Target, a DNA-binding transcriptional regulator of the MarR family: MPSSLLLLLKQAERRIELGLQPLLDEFGLSIEQWRVISVLHEEPGQPMSILAEAAVLPAASLTRHVDKLVERGLVLRRIHPDDKRRIVTALSSVGGTVADRIAAAQRDLEADLADYFQMEIHERSRSATPR

Starting design, an antibody Fv: VH: QVQLQESGPGLVKPSETLSLTCTVSGYSMGSENLFGWIRQPPGKGLEWIGSILVGGDAYYNPSLKTRVTISVDTSKNQFSLKLSSVTAADTAVYYCAREIIEEENGDYYSSDAFDIWGQGTMVTVSS VL: QSALTQPPSASGSPGQSVTISCTGTSSDIGDYDYVSWYQQHPGKAPKLMIYEDNKRASGVPDRFSGSKSGNTASLTVSGLQAEDEADYYCSSATDSNVWVFGGGTKLTVL

Predicted starting complex, target first:
């Protein structure tokens, strides 16, 4: 296990991605596209600036991913009725169904990994903090 | 450079469906594009029929909502209007138009304005 | 009453200024509702003149100006020229993505 929190988090992210990869491949989605869908599944109707921040994507990358998700009918755009005619992004009905399946698999993966990372964090605290 | 052109039958019988197509030229229609249909009865003012976001929702005048459908075909660079159960009151010049979408700080929003218009096509509803 | 209210006609002599009003409810023309203005010559499609209350569209002379105060938008045409004789329509988006046009004003240059 790396000594830096940054590297530990990157390794955790990679392990979750690898565990999800078979299901993402089944739906033809990248991990970045799943992050977009996941945000919209929890908080529908998001402007692009908020979606980029929440999905942790550069603006240009988000635009490309959203365009492809729209082409696939998983995501759609709409005009917000009250927010200065702002264009927002939301899941389609089909996109919601796909999100339900992947979210369930991700919850199972996270549960299995939680004890592992708690044990590693505990071990690092004993090694790093004893004076 | 960007041009819009309406096409479709100029005469429609009462109770039938009015069907028009707008062809967009000068650029490829993609996401972030908003298009509308507006009509003008002879000697009268402009009436918004509806608008559509490419890759998104359509929005309709509530007075027409039960009879109107707007759709997009990006492979043909076209969007269309269908108005069902027409009567003489639907006789008008029909325009297609593009709405302005502005970008600010990575977000997009409508300026609520139509910057590019087709030439218009007259549709007469008559037996 | 769904339409924006415009005077049915307006007139002025060459070189003068004319102001055309467009009045709505607070939900039609409020602080956050953009108003646009269109010029239409007989037999022609409308042409966008002003958008977002006061911005001129590309190619529109600076003698066309727009403003908004309270629930009234105004189009002012200064230095009137013969080609300004046309119908003028205001427009806004009211409630929940519904666009409306005013009834139109016929501007006559005397």
């Amino acid at each position: 296990m790396p000594s830096s929190l940054l590297l530990l988090l990157k390794q955790a992210e990679r392990r979750i991605e690898l565990g999800l990869q078979p299901l993402l491949d089944e739906f033809g989605l990248s991990i970045e596209q799943w992050r977009v869908i996941s945000v919209l599944h929890e908080e529908p109707g998001q402007p692009m600036s908020i979606l980029a921040e929440a999905a942790v994507l550069p603006a240009a990358s988000l635009t490309r991913h959203v365009d492809k998700l729209v082409e696939r009918g998983l995501v759609l755009r709409r005009i917000h009725p009250d927010d200065k005619r702002r264009i927002v992004t939301a899941l389609s009905s089909v996109g919601g169904t796909v999100a339900d399946r992947i979210a369930a698999a991700q919850r199972d993966l996270e549960a299995d990994l939680a004890d592992y990372f708690q044990m590693e964090i505990h071990e690092r605290s004993r090694s790093a903090t004893p004076r | 450079q960007v041009q819009l052109q309406e096409s479709g039958p100029g005469l429609v019988k009462p109770s039938e469906t009015l069907s028009l197509t707008c062809t967009v030229s000068g650029y490829s229609m993609g996401s972030e594009n908003l298009f509308g249909w507006i009509r003008q009865p002879p000697g009268k003012g402009l009436e918004w029929i509806g608008s559509i976001l490419v890759g998104g929702d359509a929005y309709y005048n509530p007075s027409l909502k039960t009879r109107v459908t707007i759709s997009v075909d990006t492979s043909k660079n076209q969007f269309s209007l269908k108005l069902s159960s027409v009567t003489a009151a639907d006789t008008a010049v029909y325009y297609c138009a593009r709405e302005i979408i502005e970008e600010e700080n990575g977000d997009y929003y409508s300026s609520d304005a139509f910057d590019i218009w087709g030439q218009g096509t007259m549709v007469t509803v008559s037996s | 009453q769904s339409a924006l209210t415009q005077p049915p006609s307006a007139s002025g002599s060459p070189g003068q200024s004319v102001t055309i009003s467009c009045t709505g409810t607070s939900s039609d023309i409020g602080d956050y509702d953009y108003v646009s203005w269109y010029q239409q010559h007989p037999g022609k499609a409308p042409k966008l003149m002003i958008y977002e209350d006061n911005k001129r569209a590309s190619g529109v002379p600076d003698r066309f100006s727009g403003s908004k105060s309270g629930n009234t938008a105004s189009l002012t045409v200064s230095g009137l020229q013969a080609e300004d004789e046309a119908d003028y329509y205001c427009s806004s988006a009211t409630d929940s993505n519904v666009w409306v046009f005013g009834g139109g004003t016929k501007l006559t240059v005397l």

The site centres on two target strands, one carrying L76 to I79 and the other I87 and T89, and on the charged loop from D83 to R86. P47, M48, S49, D67 and V70 lie alongside. At the start, heavy CDR-H2 pairs with the backbone of R77, while heavy CDR-H3 pairs with that of R85 and I87.

All structures and binding outcomes here come from computation, and none has been measured. Numbering runs sequentially along each chain, not by an antibody scheme. Binder residues are marked heavy or light, and unmarked residues are the target's. Each variant is built on, and compared with, the best design so far, called the template.

## Variant 1

What happens when heavy Y109K and heavy S110G are made together in CDR-H3?

Result: Predicted affinity is far lower, and the starting design remains the template. Heavy Y109 originally rests against R86, and heavy S110 shares a backbone hydrogen bond with R85. The variant cannot be placed reliably on the target, so its contacts are unknown. Lysine may be repelled by the arginines and glycine may loosen the loop, but the two effects cannot be separated.

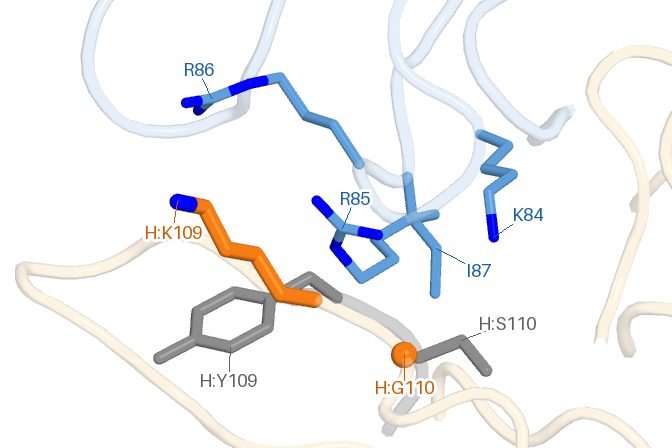
Heavy Y109K and heavy S110G near K84 to I87, with old side chains in gray, new ones in orange and target residues in blue. Dashes in these pictures mark polar contacts in a single prediction; the description keeps to bonds found in a majority of the models.

## Variant 2

How does heavy L53Y, in CDR-H2, affect binding?

Result: Computed binding goes down sharply, and the replacement is dropped. Heavy L53 nestles against R77, R78 and I87, touching both strands. With tyrosine, no trustworthy model of the complex emerges. The larger, rigid ring plausibly does not fit the space that leucine fills.

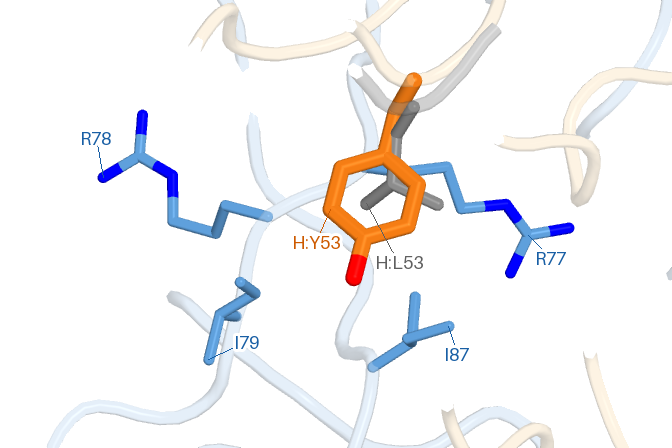
Heavy L53Y beside R77, R78, I79 and I87.

## Variant 3

What does heavy D112H do in CDR-H3?

Result: Predicted affinity is higher, and this variant becomes the template. The aspartate lies against R85 and forms a salt bridge with it. Histidine instead leans on K84 and hydrogen-bonds to its backbone. Elsewhere, heavy Y109 meets R85, light D31 gains a backbone hydrogen bond to R85, and light W99 reaches I79. A closer fit involving both chains seems to outweigh the lost charge pair.

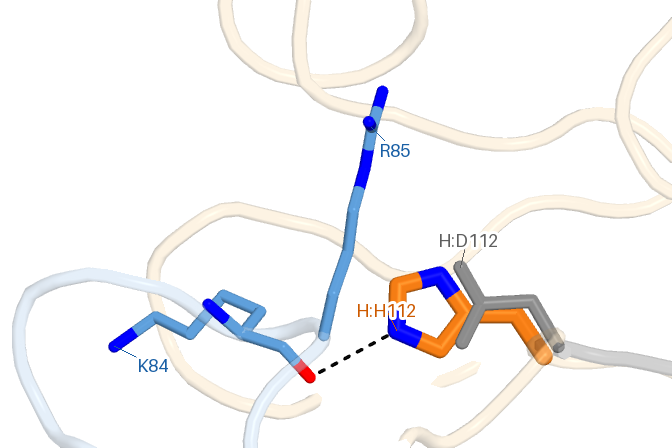
Heavy D112H next to K84 and R85.

## Variant 4

What follows from pairing heavy E32P in CDR-H1 with heavy D57F in CDR-H2?

Result: Computed binding is about the same, so the template stands. Proline still touches R77 but lacks the glutamate's salt bridge. Phenylalanine keeps the aspartate's backbone bond to R77 and its contact with R78, and adds L76. Light D31 and light Y32 lose backbone hydrogen bonds to R85. The added nonpolar contact may offset these losses.

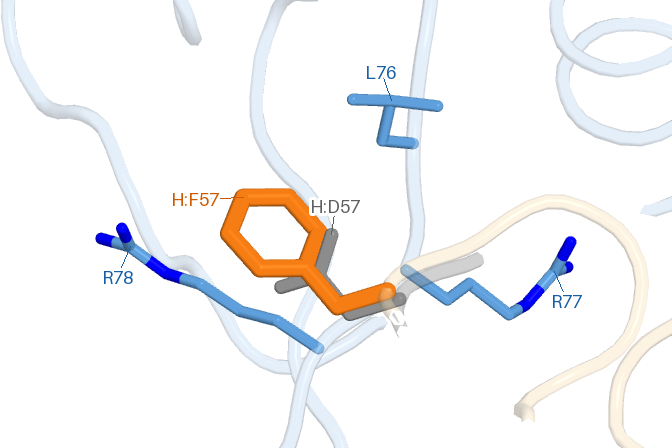
Heavy D57F with L76, R77 and R78.

## Variant 5

How do heavy L53H and heavy D57Y fare together in CDR-H2?

Result: The pair gives a lower predicted affinity and is set aside. Histidine touches the same three residues as leucine. Tyrosine lies against L76 and R78 but loses the aspartate's backbone bond to R77. Heavy G55 loses its own backbone bond to R77, and heavy E32 its salt bridge. New contacts from heavy S31 to V70 and heavy Y108 to R77 apparently cannot make up for the disturbed strand pairing.

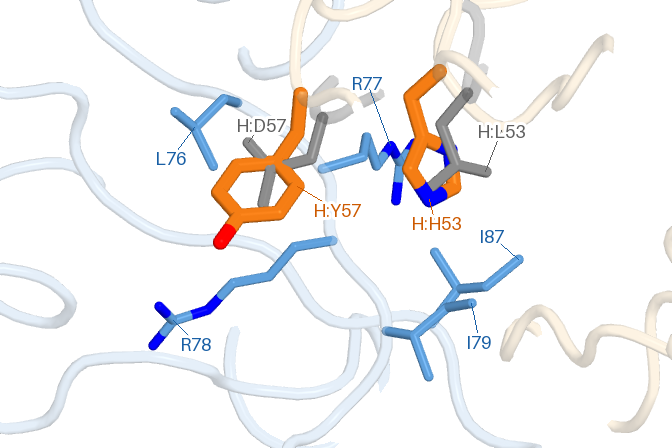
Heavy L53H and heavy D57Y near L76 to I79 and I87.

## Variant 6

What is the combined effect of heavy M29I, heavy S31A and heavy E32Y in CDR-H1, and light Y34F in CDR-L1?

Result: Computed binding goes up, and all four replacements enter the template. Heavy Y32 gives up the glutamate's salt bridge but lies against both R77 and I87, as suits a broad aromatic ring. Heavy V54 gains a backbone hydrogen bond to R77. Heavy A31 grazes D67 and R77, where the serine by now has no lasting contact. Heavy position 29 stays off the target, and light F34 keeps the tyrosine's contact with R85. Heavy Y32 is a plausible contributor, but no replacement is tested alone.

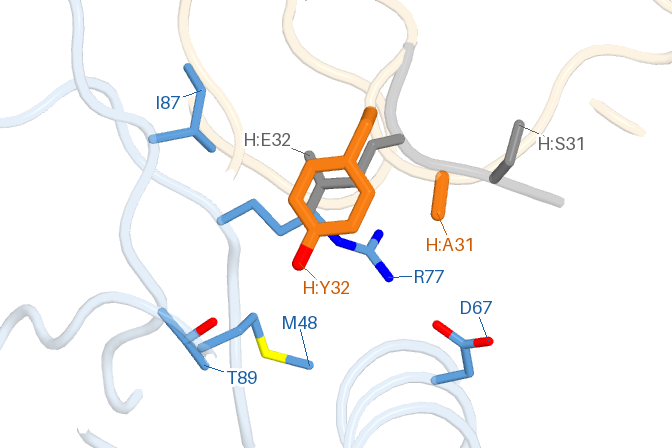
Heavy E32Y and heavy S31A among M48, D67, R77, I87 and T89.

## Variant 7

What comes of heavy G56Y in CDR-H2?

Result: Predicted affinity is much lower, leaving the template as it is. The glycine only brushes L76 and R77, and tyrosine finds no stable contact. Although heavy D57 now rests on R78, heavy V54, heavy G55 and heavy D57 all lose their backbone bonds to R77. Glycine allows backbone angles that other residues resist, and this turn probably needs them.

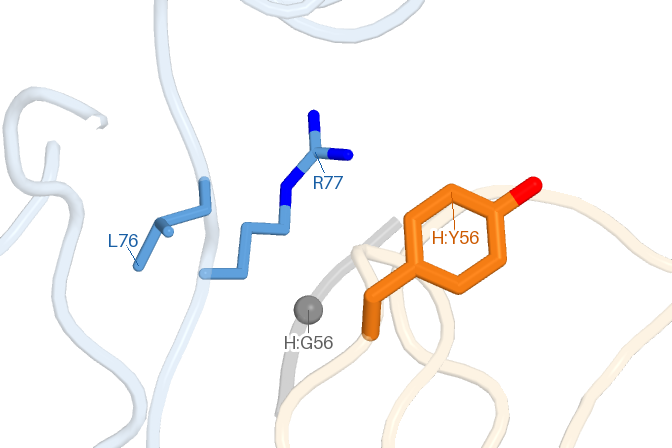
Heavy G56Y near L76 and R77.

## Variant 8

How does the design respond to light D95E in CDR-L3?

Result: There is no appreciable change in computed binding, and the aspartate stays. Either acid makes only glancing contact with K84. The same charge on a slightly longer side chain seems to matter little here.

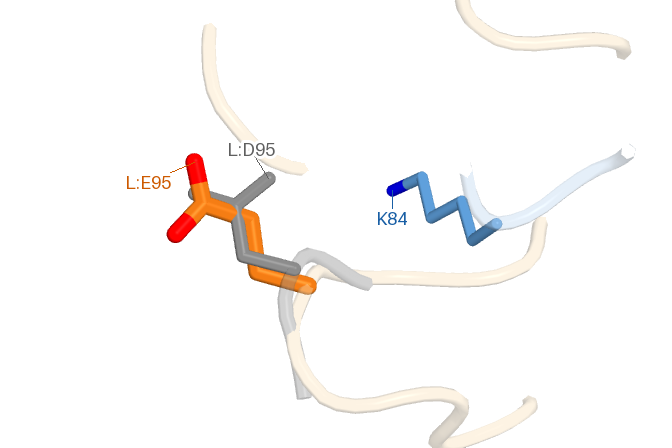
Light D95E beside K84.

## Variant 9

What happens with heavy Y32H, heavy D57Y, heavy Y59K and heavy G106D, spread over all three heavy CDRs?

Result: Computed binding goes down a long way, and none is kept. Histidine preserves the contacts with R77 and I87. Heavy Y57 touches L76, giving up the backbone bond to R77 and a salt bridge with R78. Heavy K59 loses both the tyrosine's packing on I79 and its hydrogen bond to that residue's backbone. Heavy D106 skims S49 and A59 as well as M48, which the glycine already brushes.

Heavy H112 gains contact with R85, but heavy V54 loses its bond to R77, and light D33 and light A93 release K84. The weakened hold on R77 to I79 is a likely cause, though no single replacement can be blamed.

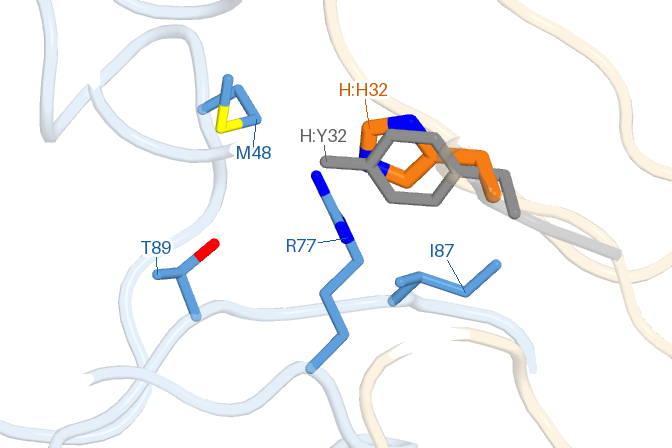
Heavy Y32H with M48, R77, I87 and T89.

## Variant 10

Where do heavy D57Q, heavy G106N, heavy S110R and light F34Y take the design?

Result: Predicted affinity is essentially level, and the template is retained. Heavy R110 keeps the serine's backbone bond to R85, packs against I79, R85 and I87, and hydrogen-bonds to the K84 backbone. Heavy Q57, however, loses the backbone bond to R77 and the salt bridge with R78. Heavy N106 makes only faint contacts, and light Y34 stays on R85. Heavy H112 takes over from heavy Y109 against R85, while light T94 loses its bond to K84. Gains in CDR-H3 may be cancelling losses in CDR-H2.

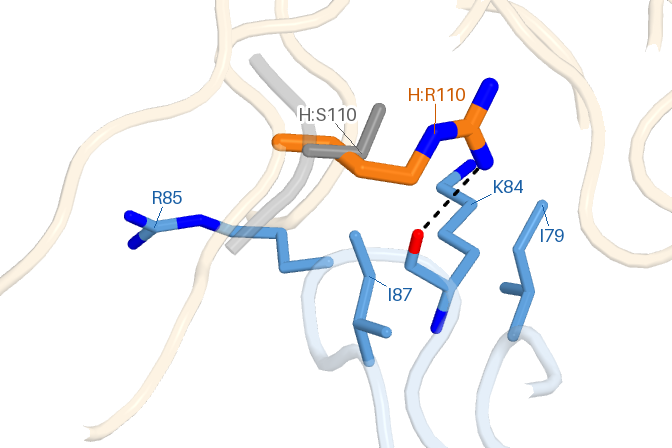
Heavy S110R among I79, K84, R85 and I87.

## Variant 11

What does heavy G55I do in CDR-H2?

Result: A large drop in computed binding rules it out of the template. Isoleucine keeps the glycine's backbone bond to R77 and adds contact with V70, while heavy D57 settles against R78. Yet heavy V54 loses its bond to R77, and heavy D107 no longer packs against S49. These changes hardly explain so large a drop; a branched side chain may strain the turn.

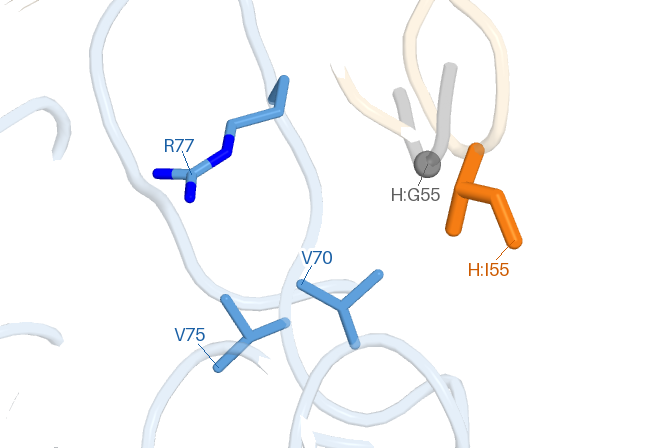
Heavy G55I near V70, V75 and R77.

## Variant 12

How do heavy G56L in CDR-H2, heavy Y108L in CDR-H3, light F34M and light A93P behave together?

Result: Predicted affinity is far lower, and the template is unchanged. Heavy L56 has no lasting contact, and heavy V54 and heavy G55 lose their backbone bonds to R77. Heavy L108 keeps the tyrosine's packing and backbone bond with I87 and adds R77, while light M34 remains on R85. Light P93, lacking an amide hydrogen, loses the alanine's backbone bond to K84.

Light Y32 reaches K84 and light V98 reaches I79, but heavy Y32 leaves I87. The echo of variant 7 suggests that losing heavy G56 does at least part of the damage.

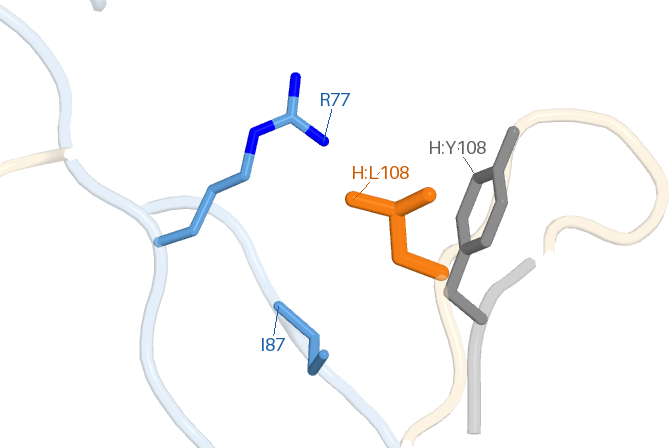
Heavy Y108L beside R77 and I87.

## Variant 13

What results from heavy A31S in CDR-H1 with heavy H112Y in CDR-H3?

Result: Computed binding goes down, so neither is carried forward. Serine turns the alanine's slight contact with D67 into a hydrogen bond. Tyrosine rests on R85 and abandons both of the histidine's contacts with K84. Light D33 loses its salt bridge with K84, and light A93 its backbone bond. The looser grip on that lysine probably outweighs the new hydrogen bond.

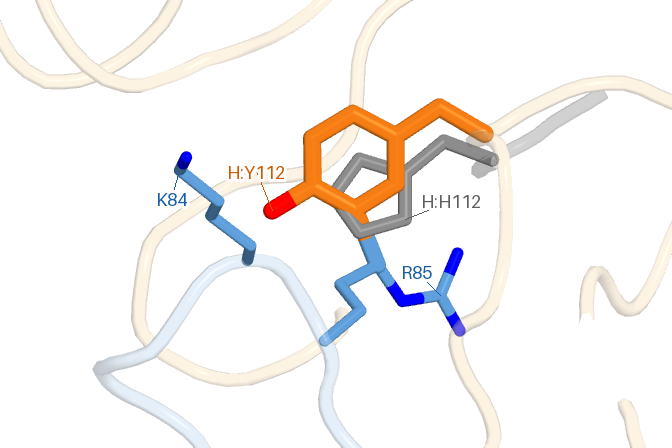
Heavy H112Y next to K84 and R85.

## Variant 14

And if heavy H112Y is paired with light T94S in CDR-L3?

Result: The template holds, because predicted affinity is lower. Tyrosine touches both K84 and R85 this time, but still lacks the histidine's hydrogen bond. Light S94 loses the threonine's backbone bond to K84, and light A93 loses its bond too. As the replacement shared with variant 13, heavy H112Y is the likelier cause, perhaps because its larger ring displaces K84 from the light chain.

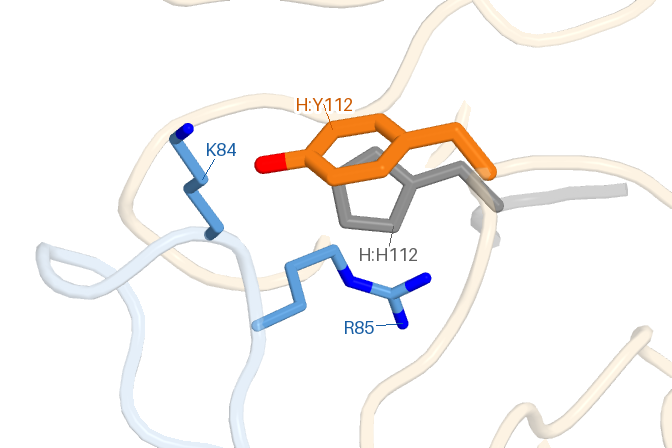
Heavy H112Y in this variant, with K84 and R85.

## Variant 15

What do heavy S28P and heavy Y32E in CDR-H1, heavy H112P and light F34Y do as a set?

Result: Down goes computed binding, and the set is discarded. Heavy position 28 is off the target before and after. Heavy E32 regains its salt bridge with R77 but gives up the tyrosine's packing on R77 and I87. Heavy P112 touches R85 instead of holding K84, and light Y34 drifts off R85.

Heavy D107 gains contact with R86, and heavy S110 with I79. However, heavy V54 releases R77, heavy Y109 leaves R85, and light D33 loses its K84 salt bridge. The variant undoes much of what variants 3 and 6 bring, which may explain the decline.

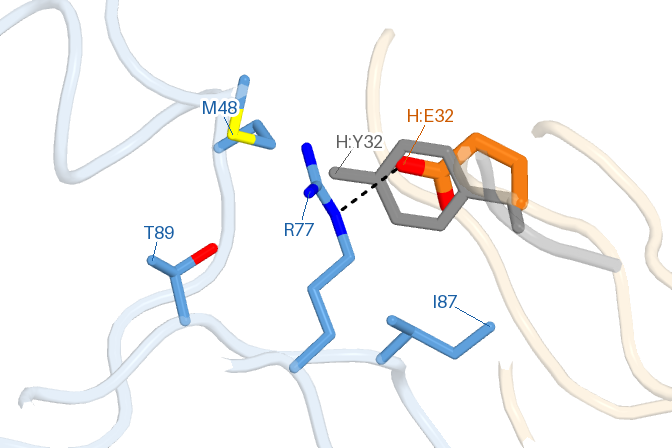
Heavy Y32E with M48, R77, I87 and T89.

## Variant 16

What is the effect of heavy S110L in CDR-H3 with light A93V in CDR-L3?

Result: Predicted affinity is higher, and both replacements join the template. Leucine keeps the serine's backbone bond to R85 and packs against I79, R85 and I87. Two isoleucines and an arginine's aliphatic stem make natural partners for it. Valine preserves the alanine's backbone bond to K84.

Light Y32 now touches and hydrogen-bonds to D83. As in variant 10, heavy H112 replaces heavy Y109 against R85, and light T94 loses its bond to K84. Filling the nonpolar patch plausibly helps, though the two replacements are not tested separately.

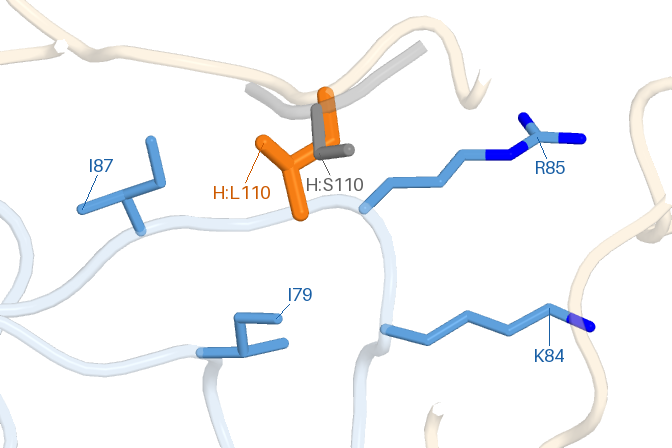
Heavy S110L among I79, K84, R85 and I87.

## What the target wants

Variant 16 is the best design overall: VH: QVQLQESGPGLVKPSETLSLTCTVSGYSIGAYNLFGWIRQPPGKGLEWIGSILVGGDAYYNPSLKTRVTISVDTSKNQFSLKLSSVTAADTAVYYCAREIIEEENGDYYLSHAFDIWGQGTMVTVSS VL: QSALTQPPSASGSPGQSVTISCTGTSSDIGDYDFVSWYQQHPGKAPKLMIYEDNKRASGVPDRFSGSKSGNTASLTVSGLQAEDEADYYCSSVTDSNVWVFGGGTKLTVL

It carries heavy M29I, heavy S31A, heavy E32Y, heavy S110L, heavy D112H, light Y34F and light A93V. Its predicted affinity is far higher than the starting design's, and its interface is modelled with confidence.

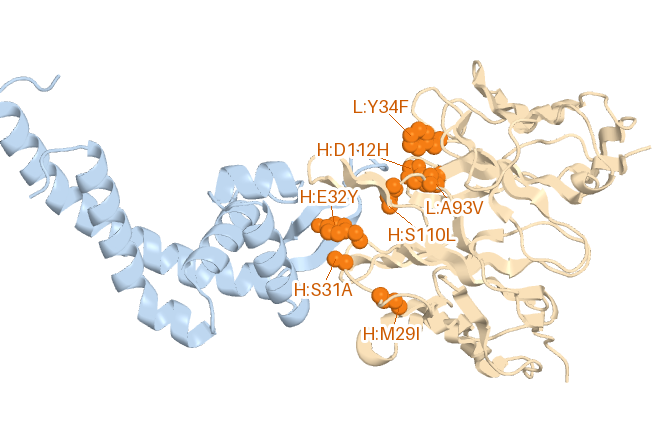
The final complex, with the target in pale blue, the binder in pale orange and side chains that differ from the start as orange spheres.

The predictions favor intact backbone pairing, with heavy V54, heavy G55 and heavy D57 on R77, heavy Y108 on I87, and heavy L110 on R85. They favor glycine at heavy positions 55 and 56, and leucine over a ring at heavy position 53.

Across the strands, the favored side chains are nonpolar or aromatic. Heavy Y32 covers R77 and I87, heavy Y59 covers I79, and heavy L110 spans both isoleucines, with heavy I101 also on I87.

Around the charged loop, the predictions favor histidine at heavy position 112, holding K84 along with light D33, light V93 and light D95. Aromatic rings flank the rest: light Y32 at D83 and R85, light F34 at R85, and heavy Y109 at R86. Heavy D107 secures M48, S49 and R86.

The predictions weigh against bulk in the CDR-H2 turn and against combinations that loosen K84 or strip contacts from I79. Although the site is rich in arginine, the favored design gives up two starting salt bridges, so an acid is worth keeping only where it also fits the surface.